Interviewer: What surface does this nanobody cover on its target, a bacterial 1-acyl-sn-glycerol-3-phosphate acyltransferase?

The target sequence: MSSFLYLCARFLGKILFKTLFRLEVKGKENLADIGRICIISSNHESYLDPLILGLIFPRRLRYFSKKEMFSIPVLSFLIRQFGAIPIDRDESSSITMRQGVRVIRDGDWLVIFPEGTRSKTRELLAPKEGLGFLHYKTGAPIIPVYISGAGRALPVGAKFIRFTKIKVFIGEKISIGGKDYKYTAEKVMEAIKGLKER

The starting nanobody: QVQLVESGGGSVQAGGSLRLSCAASGYNISKYNLAWFRQAPGKGDERVAVINIKKGTTNYADSVKGRFTISQDNAKNTVYLQMNSLKPEDTALYYCASYTETGDYPPYTNWGQGTQVTVSS

Structure prediction before any mutation:
């Protein structure tokens, strides 16, 4: 994807979300000490979530998305512009994790939804364990994020978009460093829950 | 077109000193906050020093307090990192970054490619 097309799509998307969803972001000061590599970890309630995150962060974001999402023409165009990486449901978790490490090393920030895609695949690493592995393997700090309102704007199964107010809360970075991937994921989930209660 | 270029890296024995430079082109650094980051082998990034132009303040990571000093020469459009009493743990790729605090989110960042510092026992 061209960097110019991404910048144009991002600019237009920011205007659209500010006007239609009255997008509001809090906690952006927590990004001040984040280096070249970072993992963004957020709740996931809506198809809009990756697009919202792509609009608000200063770096290009990448995230894994089911191949089926790429068959919807307008959506496929938008999510490709915002860094979606197609994954096959039959693809092994080790291949997906190697892709994640490569994305971070290439200087893109990676989005991981710790609640998962609700996929019940028989992968070697669960989505939560994948977050811990990527954090350990790359050393990238984790920024917890809570998105409010997106689930009401485009709930699963909805026929049309509701233009509700969307708020995004950015928390303090998390860097644990150990091989206890489940513990890392649990701490990130706790941080996201704490942002929800604000 | 903004560019940040680091220099001054190299090899030094423990207890030695190095001074890193970060030269900026394409903008005036006096209008930005600048920071030095480091990435040790197999580890994530650490912000070791920052200079906040608007507040006139500097901040340091606990790991380098008292040993590192960040400074700025606006005439040369350059930020420096003086590193004294170097330890093997300070071995890392050091790079500088700039950002502007604005009313808009998020902070705008630019990154240098980095300069290697190696501290031997």
């Amino acid at each position: 994807m061209s960097s110019f097309l991404y910048l144009c799509a991002r600019f237009l998307g920011k205007i659209l979300f500010k006007t239609l969803f009255r997008l509001e972001v809090k906690g952006k000061e927590n990004l001040a000490d984040i280096g070249r590599i970072c993992i963004i970890s957020s709740n996931h309630e809506s198809y809009l979530d990756p697009l919202i995150l792509g609009l608000i962060f200063p770096r290009r974001l990448r995230y894994f998305s089911k191949k089926e999402m790429f068959s919807i023409p307008v959506l496929s165009f938008l999510i490709r512009q915002f860094g979606a990486i197609p994954i096959d449901r039959d693809e092994s978790s080790s291949i997906t994790m190697r892709q994640g490490v490569r994305v971070i090393r290439d200087g893109d920030w990676l989005v991981i939804f710790p609640e998962g895609t609700r996929s019940k695949t028989r992968e070697l690493l669960a989505p939560k364990e994948g977050l811990g592995f990527l954090h350990y393997k790359t050393g990238a700090p984790i920024i917890p994020v809570y998105i409010s309102g997106a689930g009401r704007a485009l709930p699963v199964g909805a026929k049309f978009i509701r233009f509700t107010k969307i708020k995004v809360f950015i928390g303090e970075k998390i860097s644990i460093g150990g091989k206890d991937y489940k513990y890392t994921a649990e701490k990130v989930m706790e941080a996201i829950k704490g942002l929800k209660e604000r | 077109q903004v560019q940040l270029v680091e220099s001054g890296g190299g090899s030094v024995q423990a207890g030695g000193s190095l001074r890193l430079s970060c030269a900026a082109s394409g903008y005036n650094i006096s209008k930005y906050n600048l920071a030095w980051f480091r990435q040790a082998p197999g580890k994530g990034d650490e912000r070791v020093a920052v200079i906040n132009i608007k507040k006139g303040t500097t901040n340091y990571a606990d790991s380098v307090k008292g040993r590192f000093t960040i400074s700025q020469d606006n005439a040369k459009n350059t930020v420096y990192l003086q590193m004294n009493s170097l330890k093997p743990e300070d071995t890392a790729l050091y790079y500088c970054a700039s950002y502007t605090e604005t009313g808009d989110y998020p902070p705008y960042t630019n990154w240098g490619q980095g300069t290697q510092v190696t501290v031997s026992s």

Designer: It covers a short helix and neighbouring loops. Numbering sequentially along each chain, the binder's framework residues F37, Q39, D45, R47, Y95 and W111 hold the target from A32 to I37. In the binder's CDR3, Y105 rests against target K28 and L31, and P106 against target P58. Structures and outcomes alike are computed, with each effect coming from a comparison of predicted interfaces rather than a measurement.

Interviewer: Do Y99F, Y105H and P106A together make a better or a worse binder?

Designer: Neither; it is predicted to stay comparable, and the start remains the parent, the design to beat. The candidate has no reliable placement, so what becomes of the contacts of Y105 and P106 is uncertain.

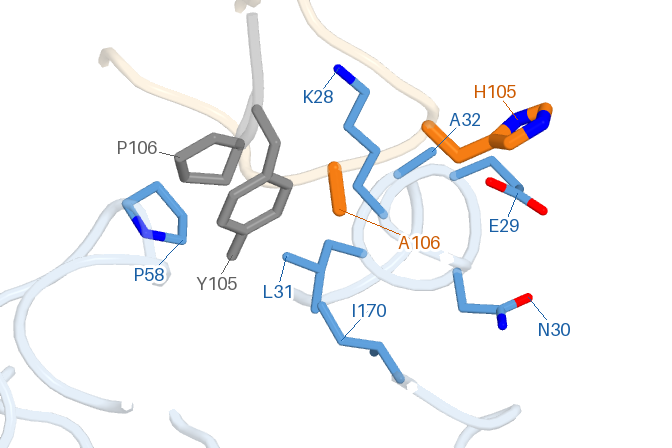
Y105H and P106A, laid onto the parent's pose near target K28, L31 and P58, with old side chains gray, new ones orange and target residues blue. Only one of the repeated predictions is pictured each time, with dashes for its possible hydrogen bonds; the text follows the consensus of the predictions, so the two can differ.

Interviewer: Any binding penalty from P107I?

Designer: None; it's a large predicted bonus. Proline only grazes target L31, whereas isoleucine nestles against both L31 and P58, probably covering that hydrophobic patch better. Binder R47 trades its hydrogen bond to the target's A32 backbone for a salt bridge with D33. This becomes the parent.

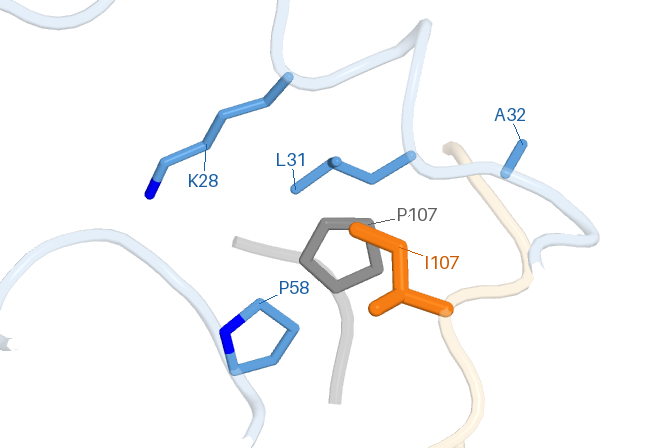
P107I beside target L31 and P58.

Interviewer: Where does P106M belong: stronger binder, weaker binder or no change?

Designer: Weaker, by prediction. In this parent, P106 lies against target A32 and forms a backbone hydrogen bond with D33. Methionine merely brushes that area, and binder Y108 loses target D33. Proline's rigid ring may hold the loop in a shape that fits.

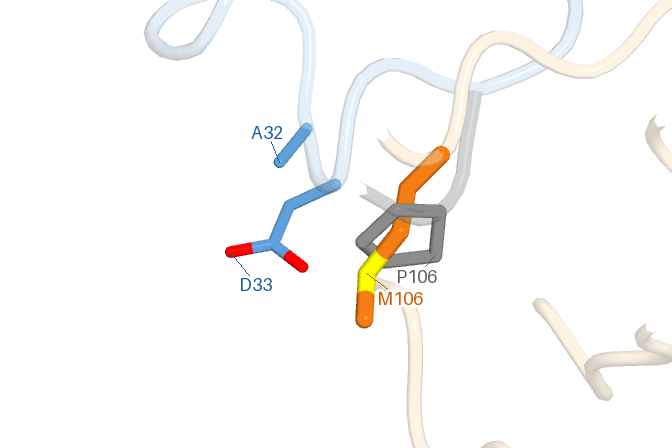
P106M beside target A32 and D33.

Interviewer: How do Y105A and P106I alter recognition of the target?

Designer: Predicted recognition worsens. Alanine keeps the tyrosine's contact with target E29, but isoleucine hardly reaches A32 and lacks the backbone bond to D33. That again suggests a need for proline, though either substitution could contribute.

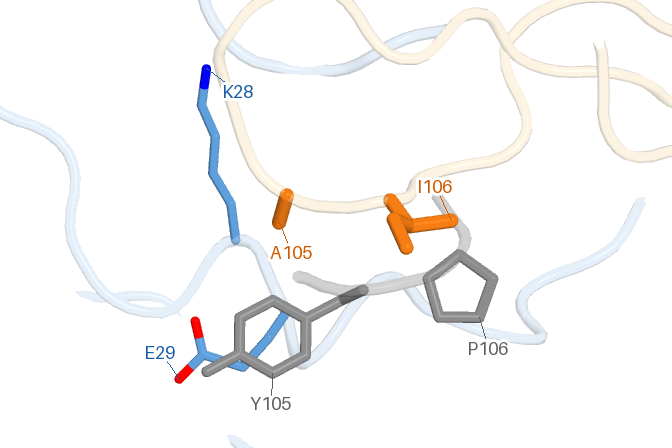
Y105A and P106I near target K28 and E29, with the parent laid onto the new pose.

Interviewer: Are I107V and T109I beneficial for engaging the target?

Designer: No, they are predicted to be strongly detrimental. The shorter valine keeps target P58 but lets go of L31, and I109 loses even the threonine's faint touch on P58. The binder's R47 salt bridge and P106 backbone bond to target D33 also go. Reach at 107 may matter, though it isn't isolated here.

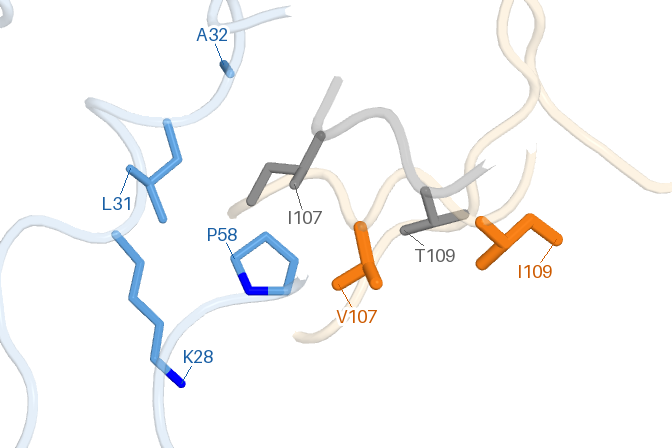
I107V and T109I near target L31 and P58.

Interviewer: Does Y105H alone give a better or a worse binder?

Designer: Neither; the prediction is comparable, so the parent stays. Histidine keeps target E29 and adds A32, while binder P106 loses A32 and I107 loses P58. The gains and losses may simply cancel.

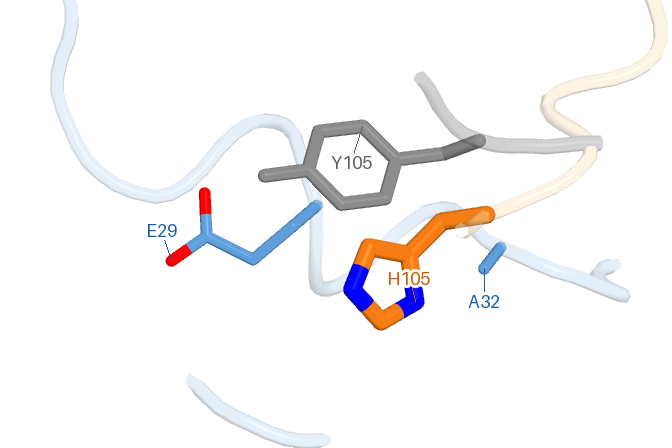
Y105H beside target E29 and A32.

Interviewer: Is there a binding cost to D104E with Y108F?

Designer: None; a gain is predicted, and this is the new parent. Neither acid at 104 has a steady contact, and phenylalanine meets target D33 just as tyrosine does. Binder W111 gains a hydrogen bond to the target's G35 backbone, while D45 loses some contact with R36. The contacts don't clearly explain the gain.

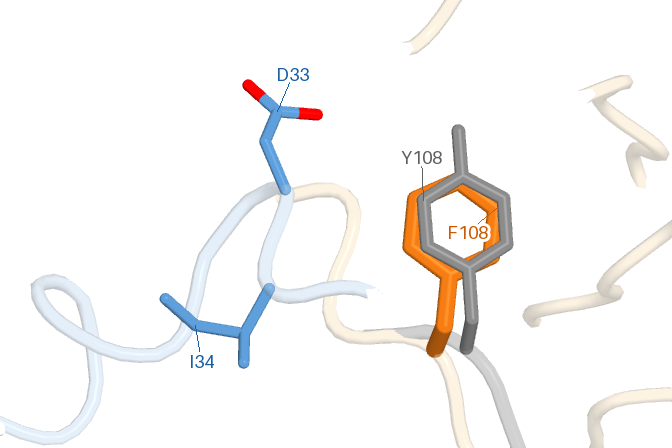
Y108F beside target D33 and I34.

Interviewer: How would you sort G103S with Y105W: stronger, weaker or unchanged?

Designer: Weaker, as modelled. S103, like the glycine, makes no steady contact. Tryptophan leaves target E29 for a largely hydrophobic pocket of V25, K28, L31, I56, F57, P58 and I170, hydrogen bonding to the I56 backbone. Binder E104 also pairs with target K28. But binder R47, P106 and F108 all lose interactions with target D33, which may outweigh those gains.

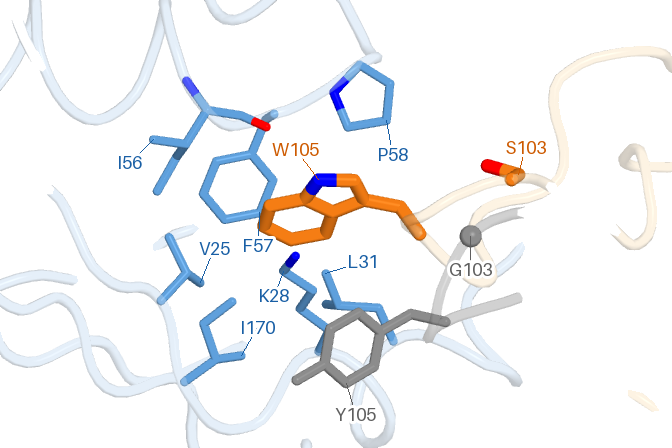
G103S and Y105W near target L31, I56 and F57, with the parent laid onto the new pose.

Interviewer: What do T100D and Y105W do to recognition?

Designer: It worsens in the prediction. Position 100 has no steady contact either way, and tryptophan enters the same pocket. Binder P106 and F108 again lose their hold on target D33, and W111 loses its bond to G35. In this parent, filling the pocket seems to come at the neighbouring loop's expense.

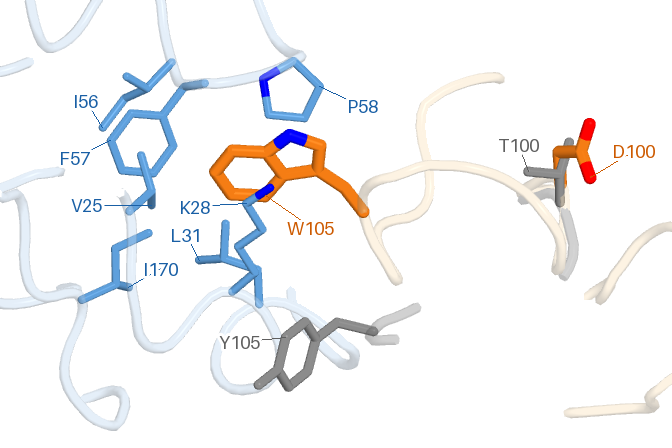
T100D and Y105W near target L31, I56 and F57, with the parent laid onto the new pose.

Interviewer: Can Y105W with T109V be regarded as beneficial?

Designer: No, the pair is predicted to be highly detrimental. The parent's Y105 touches target E29 and its T109 grazes P58, but the candidate cannot be placed with confidence, so contacts offer no explanation.

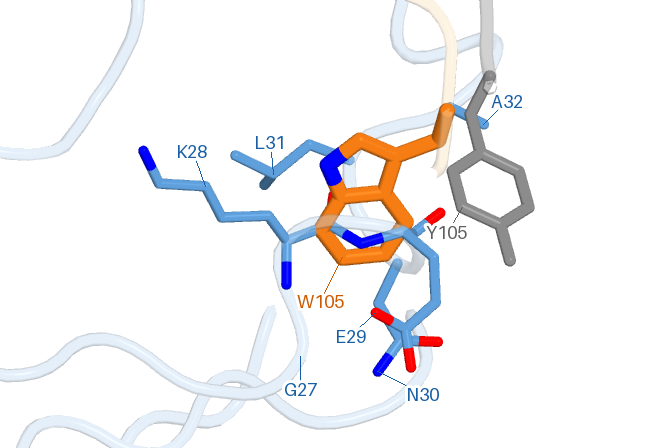
Y105W, laid onto the parent's pose near target K28, E29 and L31.

Interviewer: And Y99K with T109V, better or worse?

Designer: A better binder, by prediction, and the new parent. K99, like the tyrosine, has no steady contact. Valine swaps threonine's hydroxyl for a methyl and settles against target P58 and R59, plausibly suiting their nonpolar carbons. The pose shifts too: binder Y105 moves from target E29 into the pocket, E104 forms a salt bridge with target K14, and P106 gives up its bond to D33. Neither substitution can take sole credit.

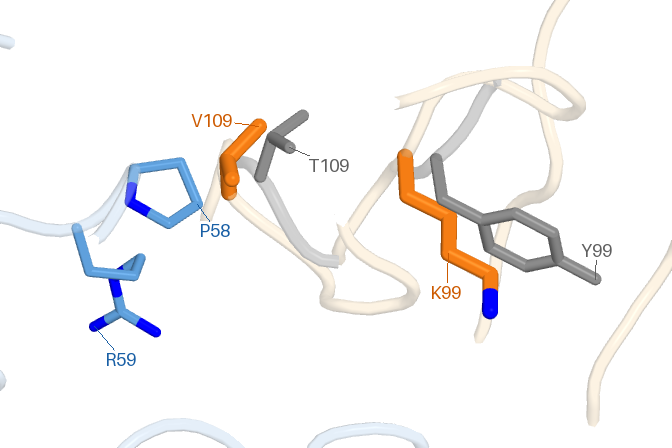
Y99K and T109V near target P58 and R59.

Interviewer: Any penalty from E104Q and Y105I?

Designer: Yes, a predicted penalty. In this parent, E104 has salt bridges with target K14 and K28, whereas neutral glutamine only skims K28. Isoleucine stays in the pocket and reaches F57, but loses the tyrosine's contact and hydrogen bond with target I56. Either loss could be responsible.

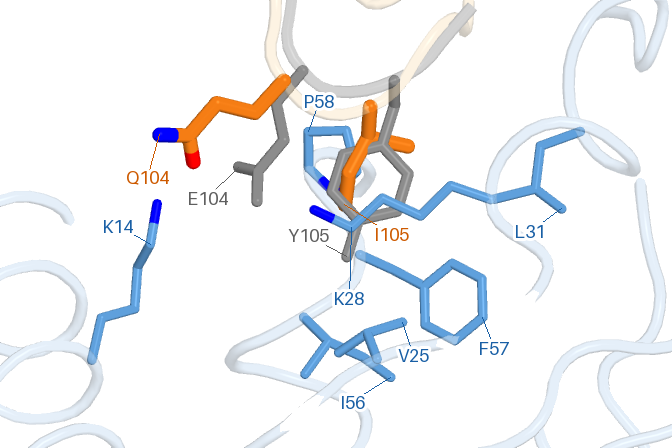
E104Q and Y105I near target K14, K28 and I56.

Interviewer: Which bin for Y105F with V109N: stronger, weaker or no change?

Designer: Weaker, as computed. Phenylalanine keeps target K28, L31, I56 and P58, but has no hydroxyl to offer the I56 backbone. Polar asparagine largely withdraws from P58 and R59, where valine sits snugly. Both may contribute.

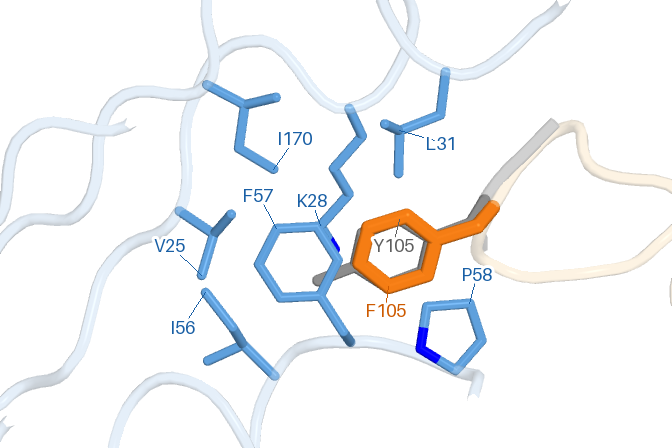
Y105F among target K28, L31, I56 and P58.

Interviewer: How is recognition affected by Y105F, I107V and F108V?

Designer: It is predicted to worsen. F105 adds target V25 and I170 but lacks the I56 hydrogen bond. V107 keeps isoleucine's partners, target L31, P58, R59 and W109. V108 gains target G35 and a backbone bond to R59, which phenylalanine only brushes. However, binder D45 and Y95 lose or rearrange interactions with target R36 and I37, so the cost may lie partly in the framework.

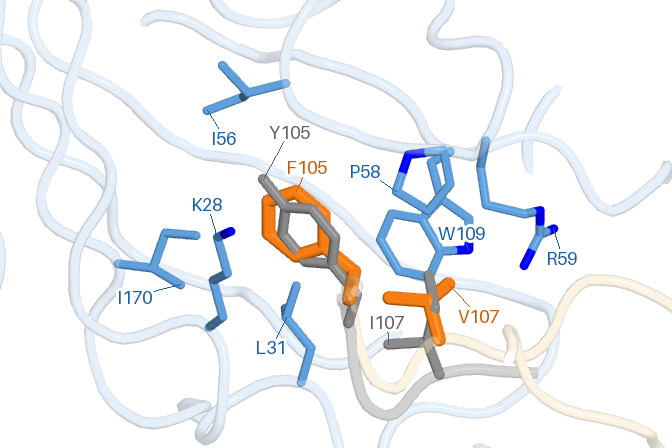
Y105F and I107V near target L31, I56, P58 and W109.

Interviewer: Do the binder substitutions L34M and P106I help engagement?

Designer: No, they are expected to harm it. Position 34, in CDR1, has no steady contact before or after. Proline lies against target K28, E29 and A32, while isoleucine only just reaches A32. Binder I107 and V109 lose contacts too, and a new salt bridge from K99 to target D33 apparently cannot compensate.

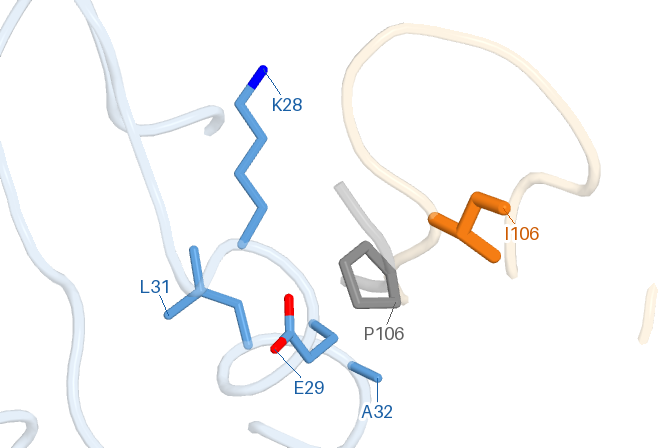
P106I beside target K28, E29 and A32.

Interviewer: Do Y105Q, I107M and V109A make it a better or a worse binder?

Designer: A much worse one, by prediction. Glutamine retains only target P58 from the tyrosine's pocket, methionine loses R59, and alanine has no steady hold on either. Thinning the cover across this whole patch is a likely cause.

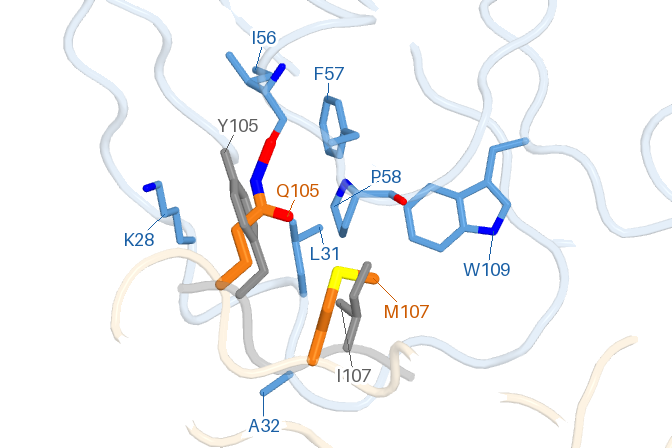
Y105Q and I107M near target L31, I56, P58 and W109.

Interviewer: Any binding penalty from the binder substitutions K31N, G103S and Y105W?

Designer: None; they bring a predicted bonus and become the parent. Positions 31 and 103 have no steady contacts, old or new. Tryptophan keeps the tyrosine's pocket partners and adds target F57 and I170, though the I56 hydrogen bond and the salt bridge from E104 to target K14 disappear. Binder P106 gains target L31, and W111 gains R59.

G103S with Y105W fares worse in the earlier parent, so context matters. Perhaps tryptophan fits once the pose already seats 105 in the pocket, though K31N could also contribute.

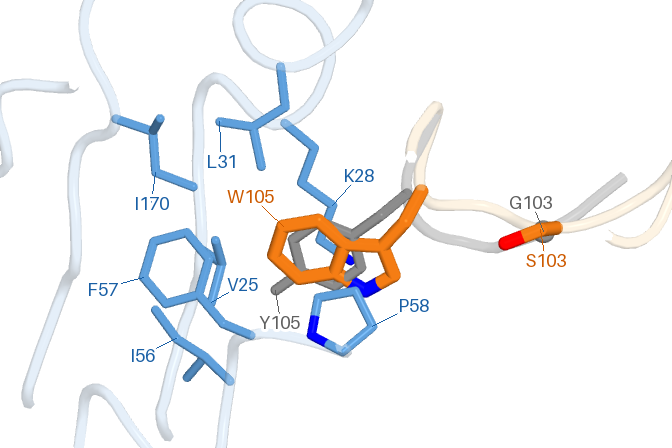
G103S and Y105W near target I56, F57 and I170.

Interviewer: Is I107L stronger, weaker or no change?

Designer: Essentially no change is predicted, so the parent stays. Leucine keeps target L31, P58 and W109 and trades R59 for I34, while binder W111 loses R59. A branched hydrophobic side chain of the same size seems to serve about equally well.

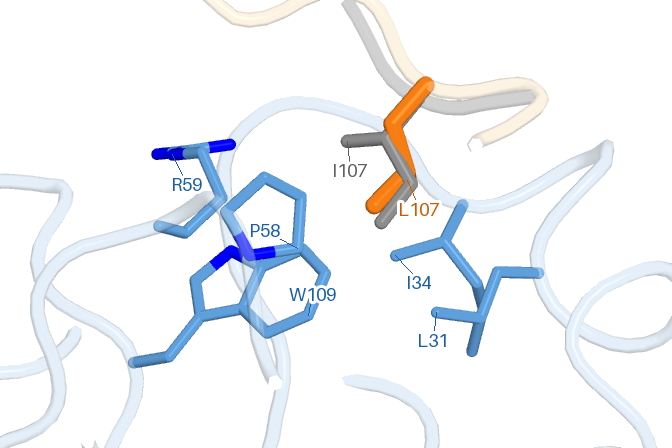
I107L among target L31, I34, P58, R59 and W109.

Interviewer: Which design comes out best overall?

Designer: The one carrying K31N, Y99K, G103S, D104E, Y105W, P107I, Y108F and T109V. It is predicted to bind far better than the start, with a confidently modelled interface.

Its sequence: QVQLVESGGGSVQAGGSLRLSCAASGYNISNYNLAWFRQAPGKGDERVAVINIKKGTTNYADSVKGRFTISQDNAKNTVYLQMNSLKPEDTALYYCASKTETSEWPIFVNWGQGTQVTVSS

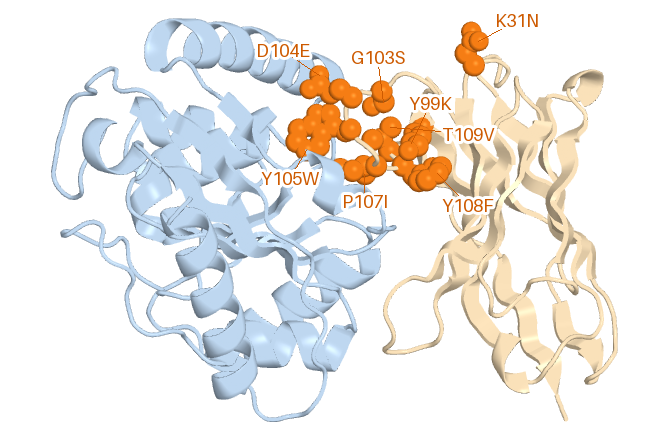
The whole final complex, with the target pale blue, the binder pale orange and side chains that differ from the start as orange spheres.

Interviewer: So what does this target want from a binder?

Designer: The predictions favor hydrophobic cover from CDR3 around target L31 and P58. The clearest case is isoleucine at binder 107, with leucine comparable. They favor proline at 106 against the target helix and, with less certainty because these come from combined substitutions, glutamate at 104 beside target K28, valine at 109 over P58 and R59, and a large aromatic at 105. Tryptophan there is favored only in the later context that includes K99 and V109.

The framework supplies the polar anchor: binder Q39, D45 and Y95 hydrogen bond around target R36, R47 pairs with D33, and F37 and W111 cover G35. The predictions argue against replacing P106 with methionine or isoleucine, and against combinations that shorten 107, neutralise 104, or swap V109 for a tiny or polar residue. They also disfavor new CDR3 contacts that come at the cost of the grip on the target loop from D33 to I37.